# Side-chain changes in a minibinder against a DNA primase/polymerase domain protein

The binder covered a surface of helices, strands and loops where several arginines lay beside nonpolar side chains. This surface belonged to a DNA primase/polymerase bifunctional N-terminal domain-containing protein from Acetobacteraceae. All structures were predicted, and all differences in binding were scored by a computational model rather than measured.

Target sequence: MSHIYPAMPARPSIPIPPDLHRVARLGWHVYPVRRGSRAACFRGAVDAATCDMDTIATWCARWPGCGWRVVTGPSGLFALDVDRPGTHAADGVAALAALVRQHGPLPPRPMTRTGGSGGAVLFFRHRGESLRGQSGCPAPGLDPHRGRQAVTIPPAIHAATGGAYTWRVPPWQVPPPPIPSWLARLLAPTDDTLPPPPRRVDSARAQGALVRALHAVCDAPAGTANTTLNARAYALGRWCGAGLLDVATARDTLLHAAARRHIPVAEARATVRSGLNAGQRNPRMPFHGH

Starting binder, 87 residues: MILKVEKIKGKKFDELLLYDEKGNLVAEIDIYEFDGKVVVAQLGGTNMEVGKKINNFIANSSDRLEKKTREEAVKEVKEFLKKEGLI

This is the structural model for those sequences.
């Protein structure tokens, strides 16, 4: 009678999802995330992102059913995340439609859709452009991703809705085109000339204005909070237009103050955006006799 | 050009996908509700002439369409596409 040996451990045969395999063959650098999450499966995953099939197969075996994200910079990509209303106050689809109406159609490009939420991610080739990566650029509801920033790709599940990410236009059928020049300009730093370094006095005055705006909105008399919010957004916008105050810092400070006054989020965002934009069109002069 | 239309009905939105004869996505029209109003928006079309026709329709119709149901708006978009010879 033969005796029973322990079975040789067979490497688990967890096939790489076909769409993930195709993306990795294109040289896109991917890493695994926990199912239904954007949280990486392991520490340092963004830096470990790879197109190496043996590594990806190991990760598929280690974390069955995990989601996936692509890191844009190492992949030579720029990605534009287009948010849909629902869990967001802004409508990125309408914002993109307005830009396309103004600037013309987008080139053919890879695109995902998010089940349930109806969001999209558009993929372009990054050719070394200097681009802002802040959420809300070039408009509320649009989120640029480049460098170390990552976006979710199929296969993955959207945490808030439970819907699947799918390729509407796969990158193996339509390669990422260059970023449209108009979009690159909207996302570039907006300095037509390199400004002189802010004078220390002017920078301190801009910071003082930021603190005063926070206090003014928080302490505004009843019934005046939104009017105060608008006036302070305009004043801070003038410092932002002069290059002495970061617009995201001003926006976030004002929205924090508005939340403490219980101004509805949609109203606060509209009021702050209107004031900041108007102020930026009327920048504060860096030098004053007074 | 004659495009094939595929409609995807979602819980919160409908999508009209326009494909050329080779199966390339030429245009995508999203129809959904935002702030109690129906919105019709083109999600980044890839053909200049098709995209312009759709954008002009949206611009000329949006105030009227926002008062409609999603189903009525889908029907009107399809009627527009037929009238233009696109489907």
């Amino acid at each position: 009678m033969s005796h029973i040996y322990p079975a040789m451990p067979a490497r688990p045969s967890i096939p790489i999802p076909p769409d993930l395999h195709r993306v990795a063959r294109l040289g896109w650098h991917v890493y695994p995330v926990r199912r239904g999450s954007r949280a990486a499966c392991f520490r340092g995953a963004v830096d470990a992102a790879t197109c190496d099939m043996d590594t990806i197969a190991t990760w598929c075996a280690r974390w069955p059913g995990c989601g996936w994200r692509v890191v844009t910079g190492p992949s030579g990509l720029f990605a534009l995340d287009v948010d849909r209303p629902g869990t967001h106050a802004a409508d990125g689809v309408a914002a993109l439609a307005a830009l396309v109406r103004q600037h013309g159609p987008l080139p053919p490009r890879p695109m995902t859709r998010t089940g349930g939420s109806g969001g999209a991610v558009l993929f372009f080739r990054h050719r070394g452009e200097s681009l802002r990566g802040q959420s809300g650029c070039p408009a509320p509801g649009l989120d640029p991703h480049r460098g170390r920033q990552a976006v979710t790709i199929p296969p993955a599940i959207h945490a808030a809705t439970g819907g699947a990410y799918t390729w509407r236009v796969p990158p193996w059928q339509v390669p990422p085109p260059p970023i449209p020049s108009w979009l690159a300009r909207l996302l570039a730093p907006t300095d037509d000339t390199l400004p002189p370094p802010p004078r220390r006095v002017d920078s301190a005055r801009a910071q003082g204005a930021l603190v005063r705006a926070l206090h003014a909105v928080c302490d505004a008399p009843a019934g005046t909070a939104n009017t105060t919010l608008n006036a302070r957004a305009y004043a801070l916008g003038r410092w932002c237009g002069a290059g002495l105050l970061d617009v995201a810092t001003a926006r976030d400070t004002l929205l924090h103050a508005a939340a403490r006054r219980h101004i509805p989020v949609a109203e606060a965002r509209a009021t702050v955006r209107s004031g900041l934009n108007a102020g930026q069109r009327n920048p504060r002069m860096p030098f004053h006799g007074h | 050009m004659i495009l094939k239309v595929e409609k995807i009905k979602g819980k919160k939105f409908d999508e009209l996908l326009l494909y050329d004869e080779k199966g390339n996505l030429v245009a995508e029209i999203d129809i959904y509700e935002f702030d109690g109003k129906v919105v019709v928006a083109q999600l980044g079309g890839t053909n200049m002439e098709v995209g312009k026709k759709i954008n002009n329709f949206i611009a000329n119709s949006s105030d009227r369409l926002e008062k409609k149901t999603r189903e009525e708006a889908v029907k009107e978009v399809k009627e527009f596409l037929k009238k233009e010879g696109l489907i």

Each candidate was made from, and compared with, the best design up to that point, called the parent sequence. All changes were in the binder.

(1) The first candidate combined E15Q and L25E. E15, in strand 2, had formed salt bridges with target R113 and R168, while loop residue L25 had rested against target R168 and V169. The candidate scored below the parent sequence and could not be placed reliably on the target. Neutralizing an acid or charging a nonpolar contact could each have been responsible.

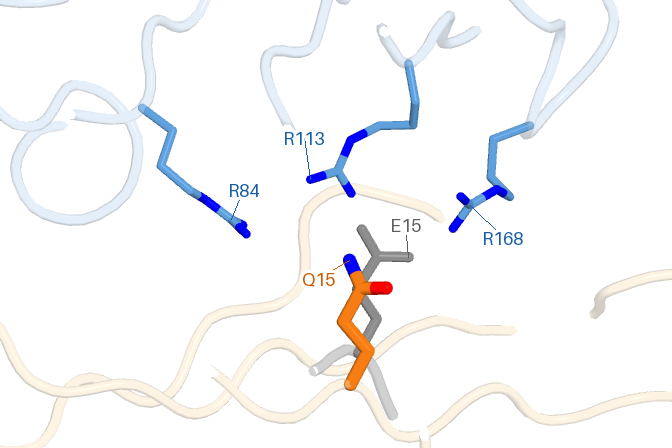
E15Q is shown with the old side chain in gray, the new one in orange, and target R84, R113 and R168 in blue. Throughout, dashed lines are the polar contacts of just the one model drawn; the text follows the consensus of the predictions, so the two can differ.

(2) G44A added a methyl group in strand 4, where the glycine backbone had hydrogen-bonded to target R109. The score was essentially unchanged, and the change was not kept. A44 touched target M111 instead, binder T46 moved from target P108 to V169, and binder M48 reached P108. These gains and losses may have cancelled.

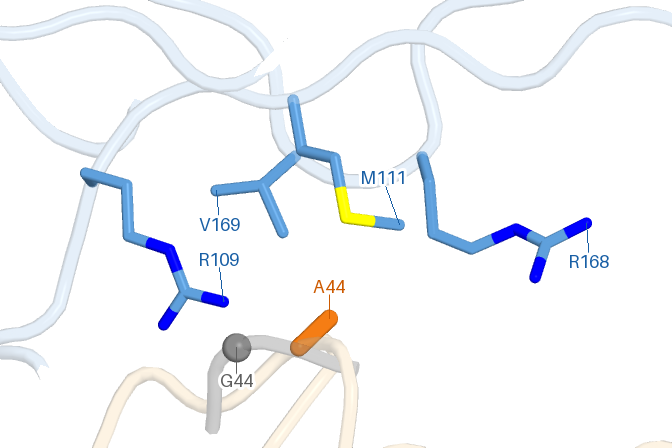
G44A is shown with target R109, M111, R168 and V169.

(3) E28R and F34L both altered strand 3. E28 had formed salt bridges with target R113 and R168, and F34 had lain against target P85 and D91. This candidate was far inferior by the score, and its position on the target was uncertain. Repulsion between the new arginine and the target's arginines was a plausible cause, although F34L may have contributed.

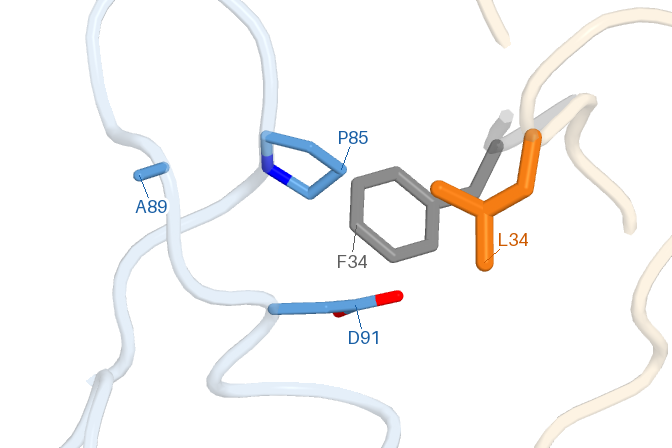
F34L is shown with target P85, A89 and D91.

(4) A59Q lengthened a helix 1 residue that had only grazed target R101. The candidate scored about level with the parent sequence, which was retained. Q59 hydrogen-bonded to the backbone of R101, and binder L43 reached target V93. The new bond perhaps only repaid the cost of ordering and desolvating a flexible side chain.

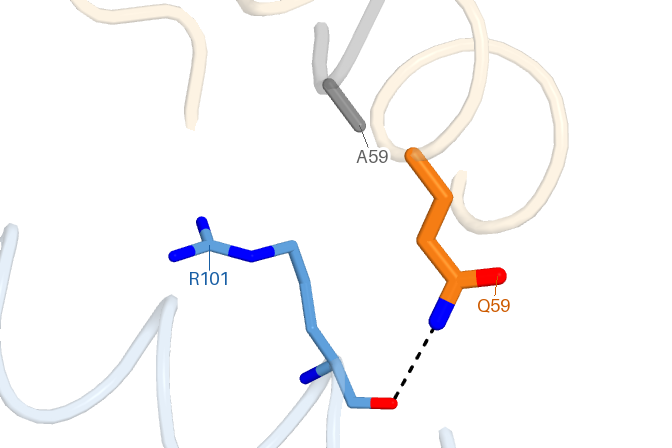
A59Q is shown with target R101.

(5) Y32S removed a ring from strand 3. The tyrosine had contacted target R84, D91 and V93, with a hydrogen bond to D91. The candidate scored far above the parent sequence and replaced it. S32 hydrogen-bonded to target R84, and the binder shifted. Its V39 met target A94, its L43 exchanged target R113 for V93, and its T46 exchanged target P108 for V169. Removing the bulky ring probably let strand 4 settle against the nonpolar side of the target helix.

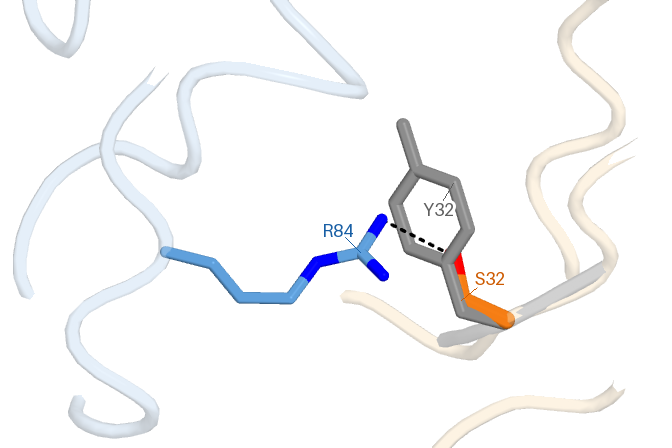
Y32S is shown with target R84, with the old binder laid onto the new pose.

(6) V39I enlarged the strand 4 residue that now touched target A94. It was superior by the score and was carried forward. I39 had the same partner, so the extra carbon presumably filled that nonpolar contact more completely.

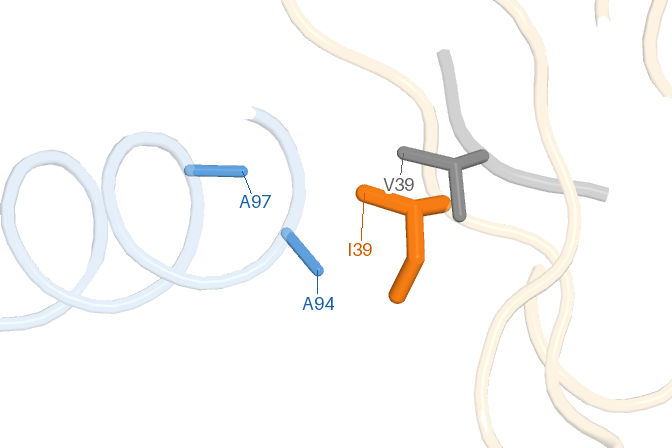
V39I is shown with target A94 and A97.

(7) L17Q was paired with L43I. L17, in strand 2, had leaned on target R168. L43, in strand 4, had contacted target V93 and M111 and made a backbone hydrogen bond to target R109. The pair scored far below the parent sequence. Q17 only brushed R168, while I43 kept R109 and M111 but traded V93 for target R113 and A120. Either weaker packing along the arginine or a poor fit of the β-branched isoleucine could have explained the drop.

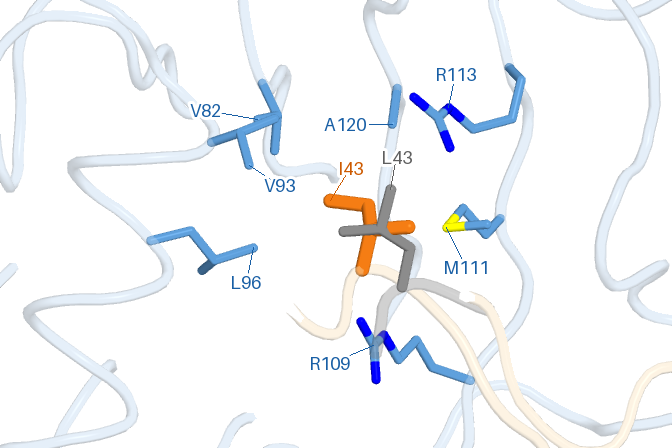
L43I is shown with target residues including V93, R109, M111, R113 and A120.

(8) I39S put a small polar residue where isoleucine had touched target A94. By the score, the result was far inferior. S39 still reached A94, and binder A41 met target A97, but binder L43 and T46 lost target V93 and V169, respectively. Binder S32 switched its hydrogen bond from target R84 to D91. The order of isoleucine over valine over serine suggested that nonpolar bulk at position 39 helped seat the sheet.

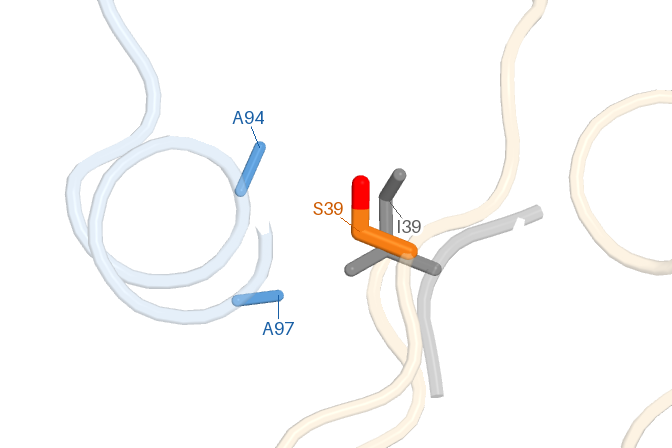
I39S is shown with target A94 and A97.

(9) L43F, made alone, replaced the leucine lying against target V93 and M111. The candidate scored far below the parent sequence. F43 kept the leucine's contacts and added target L96 and R113, but the binder shifted and its T46 lost target V169 and V174. The ring apparently could not fit without displacing another part of the interface.

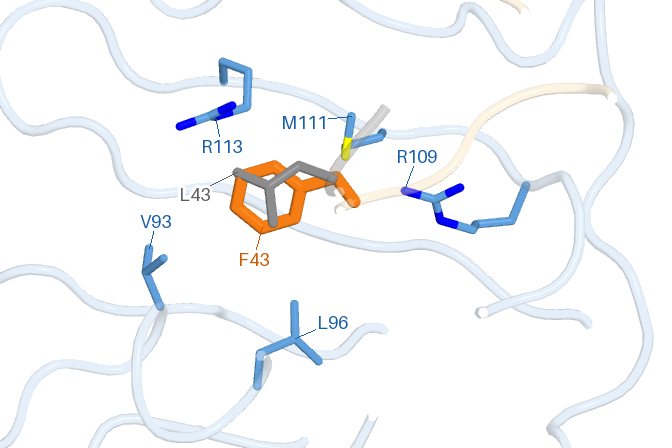
L43F is shown with target V93, L96, R109, M111 and R113.

(10) N47L and M48E changed neighbors near target P108, which loop residue N47 had skimmed and helix 1 residue M48 had contacted more fully. The candidate was far inferior by the score. Both new residues kept the same contacts, which left the result unexplained. One possibility was the cost of partly burying a carboxylate against proline.

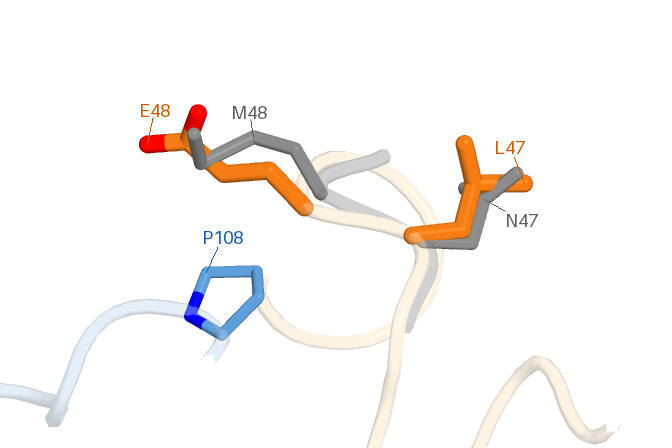
M48E and N47L are shown with target P108.

(11) D30E came with G45I. D30, in strand 3, had formed salt bridges with target R84 and R113, while loop residue G45 had made only glancing contact with target P108, R109 and V169. The candidate scored above the parent sequence, and both changes were kept. E30 retained both salt bridges, and I45 rested against P108. The longer acid, the added nonpolar contact, or both may have helped.

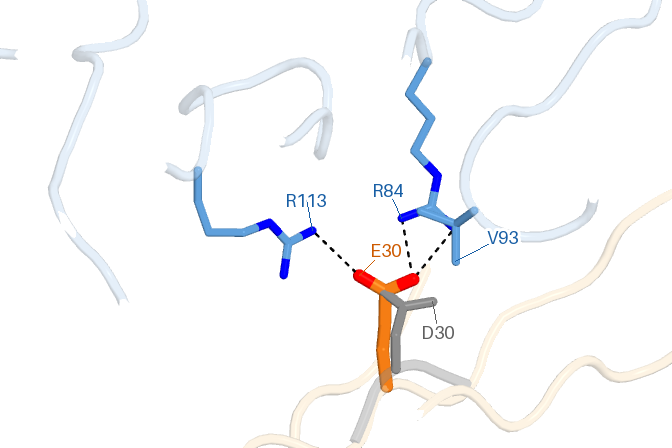
D30E is shown with target R84, V93 and R113.

(12) F13L and L17P replaced a loop residue that had covered target G118 and the strand 2 leucine beside target R168. Together they scored far below the parent sequence. Both contacts became marginal, and binder L43 lost target V93, although binder Y19 and S62 gained hydrogen bonds to target R168 and R101, respectively. Proline, which lacks a backbone NH, may have disturbed the strand, but its effect could not be separated from loss of the ring.

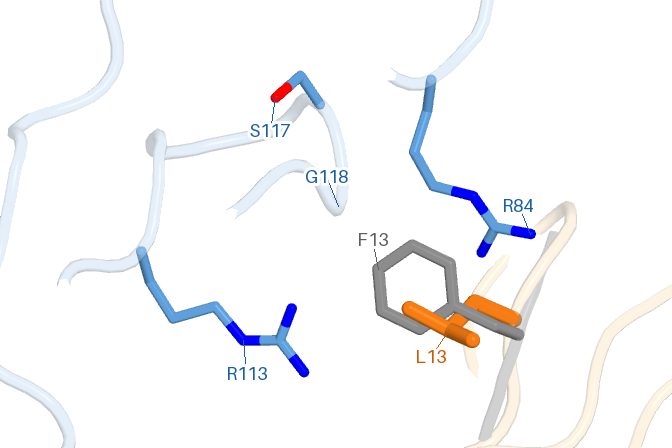
F13L is shown with target R84, R113, S117 and G118.

(13) E28M substituted a nonpolar side chain for the glutamate bridging target R113 and R168. It was inferior by the score. M28 lay against both arginines and target M111, but this packing seemingly did not make up for the salt bridges.

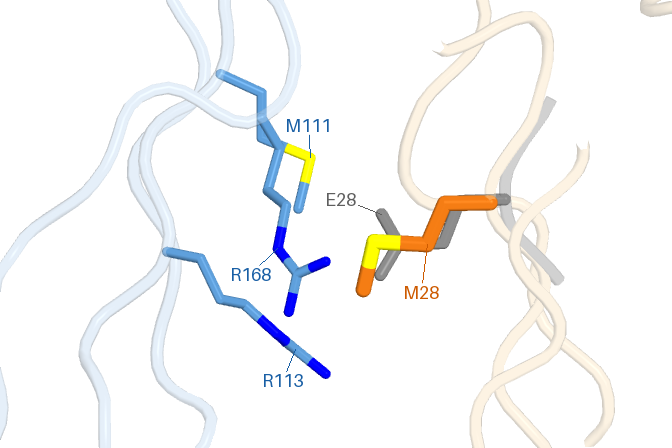
E28M is shown with target M111, R113 and R168.

(14) N24K and L43K introduced two lysines. Loop residue N24 had lacked a consistent target partner, whereas L43 had sat against target V93 and M111. The candidate scored far below the parent sequence, and no dependable bound arrangement was predicted. A charge in the nonpolar site was a likely cause, though either lysine might have been repelled by the arginine-rich surface.

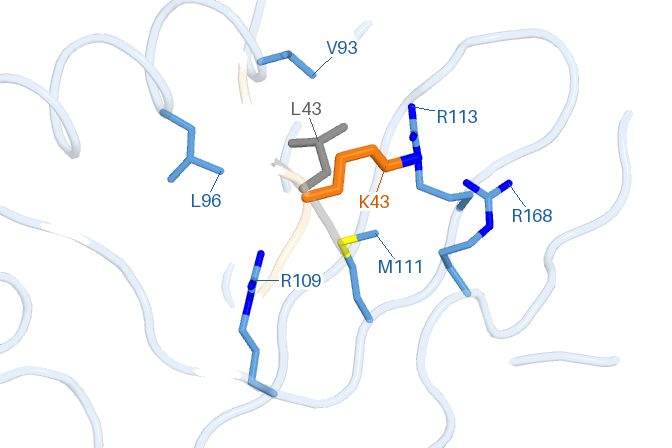
L43K is shown with target residues including V93, L96, M111 and R113.

(15) E28Q kept the approximate shape of the glutamate paired with target R113 and R168 but removed its charge. The candidate was inferior by the score. Q28 made only faint contact with those arginines and target M111, and binder L43 lost target V93. Together with E28M, this pointed to negative charge as the useful property at position 28.

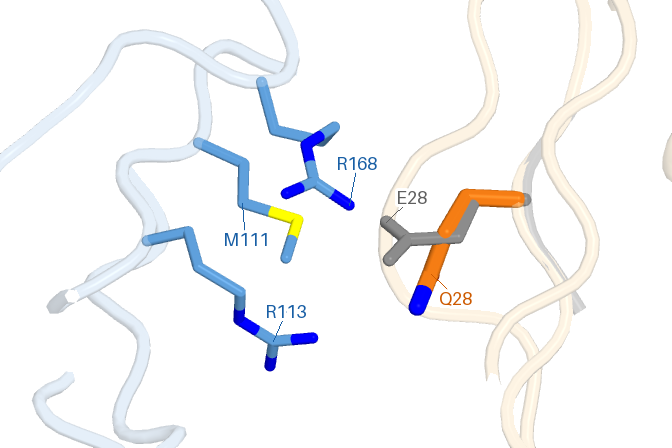
E28Q is shown with target M111, R113 and R168.

The best design was candidate 11, which carried D30E, Y32S, V39I and G45I. It scored far above the starting binder, and its interface was predicted with confidence.

Final sequence: MILKVEKIKGKKFDELLLYDEKGNLVAEIEISEFDGKVIVAQLGITNMEVGKKINNFIANSSDRLEKKTREEAVKEVKEFLKKEGLI

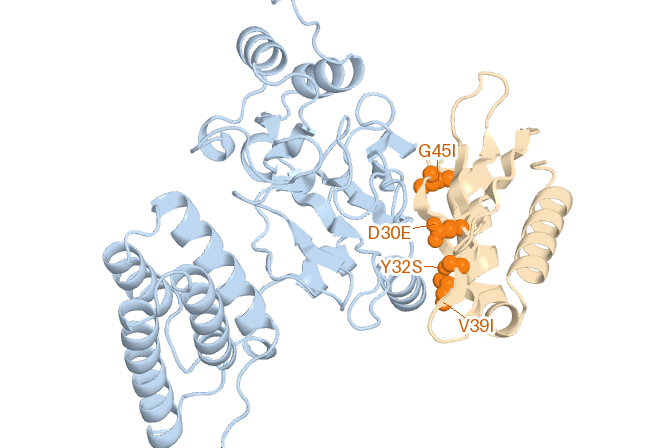
The final complex is shown with the target in pale blue, the binder in pale orange, and side chains that differ from the start as orange spheres.

The predictions favored an acidic sheet facing the target's arginines, with binder E15 at target R113, E28 between R113 and R168, and E30 between R84 and R113. The evidence for charge was most direct at position 28. A small serine was strongly preferred to tyrosine at binder position 32. In strand 4, the predictions favored closely fitted aliphatic residues, namely isoleucine at 39 against target A94 and leucine at 43 against target V93 and M111. Nonpolar binder residues also met target G118 (F13), R168 (L17 and L25) and P108 (I45 and M48), although these positions were varied only in pairs of changes.

For predicted binding, the changes to avoid were removing the charge at 28, placing a small polar residue at 39, and enlarging 43 to phenylalanine. Paired changes also cast doubt on added positive charge, glutamine or proline at 17, and glutamate at the nonpolar contacts made by 25 and 48.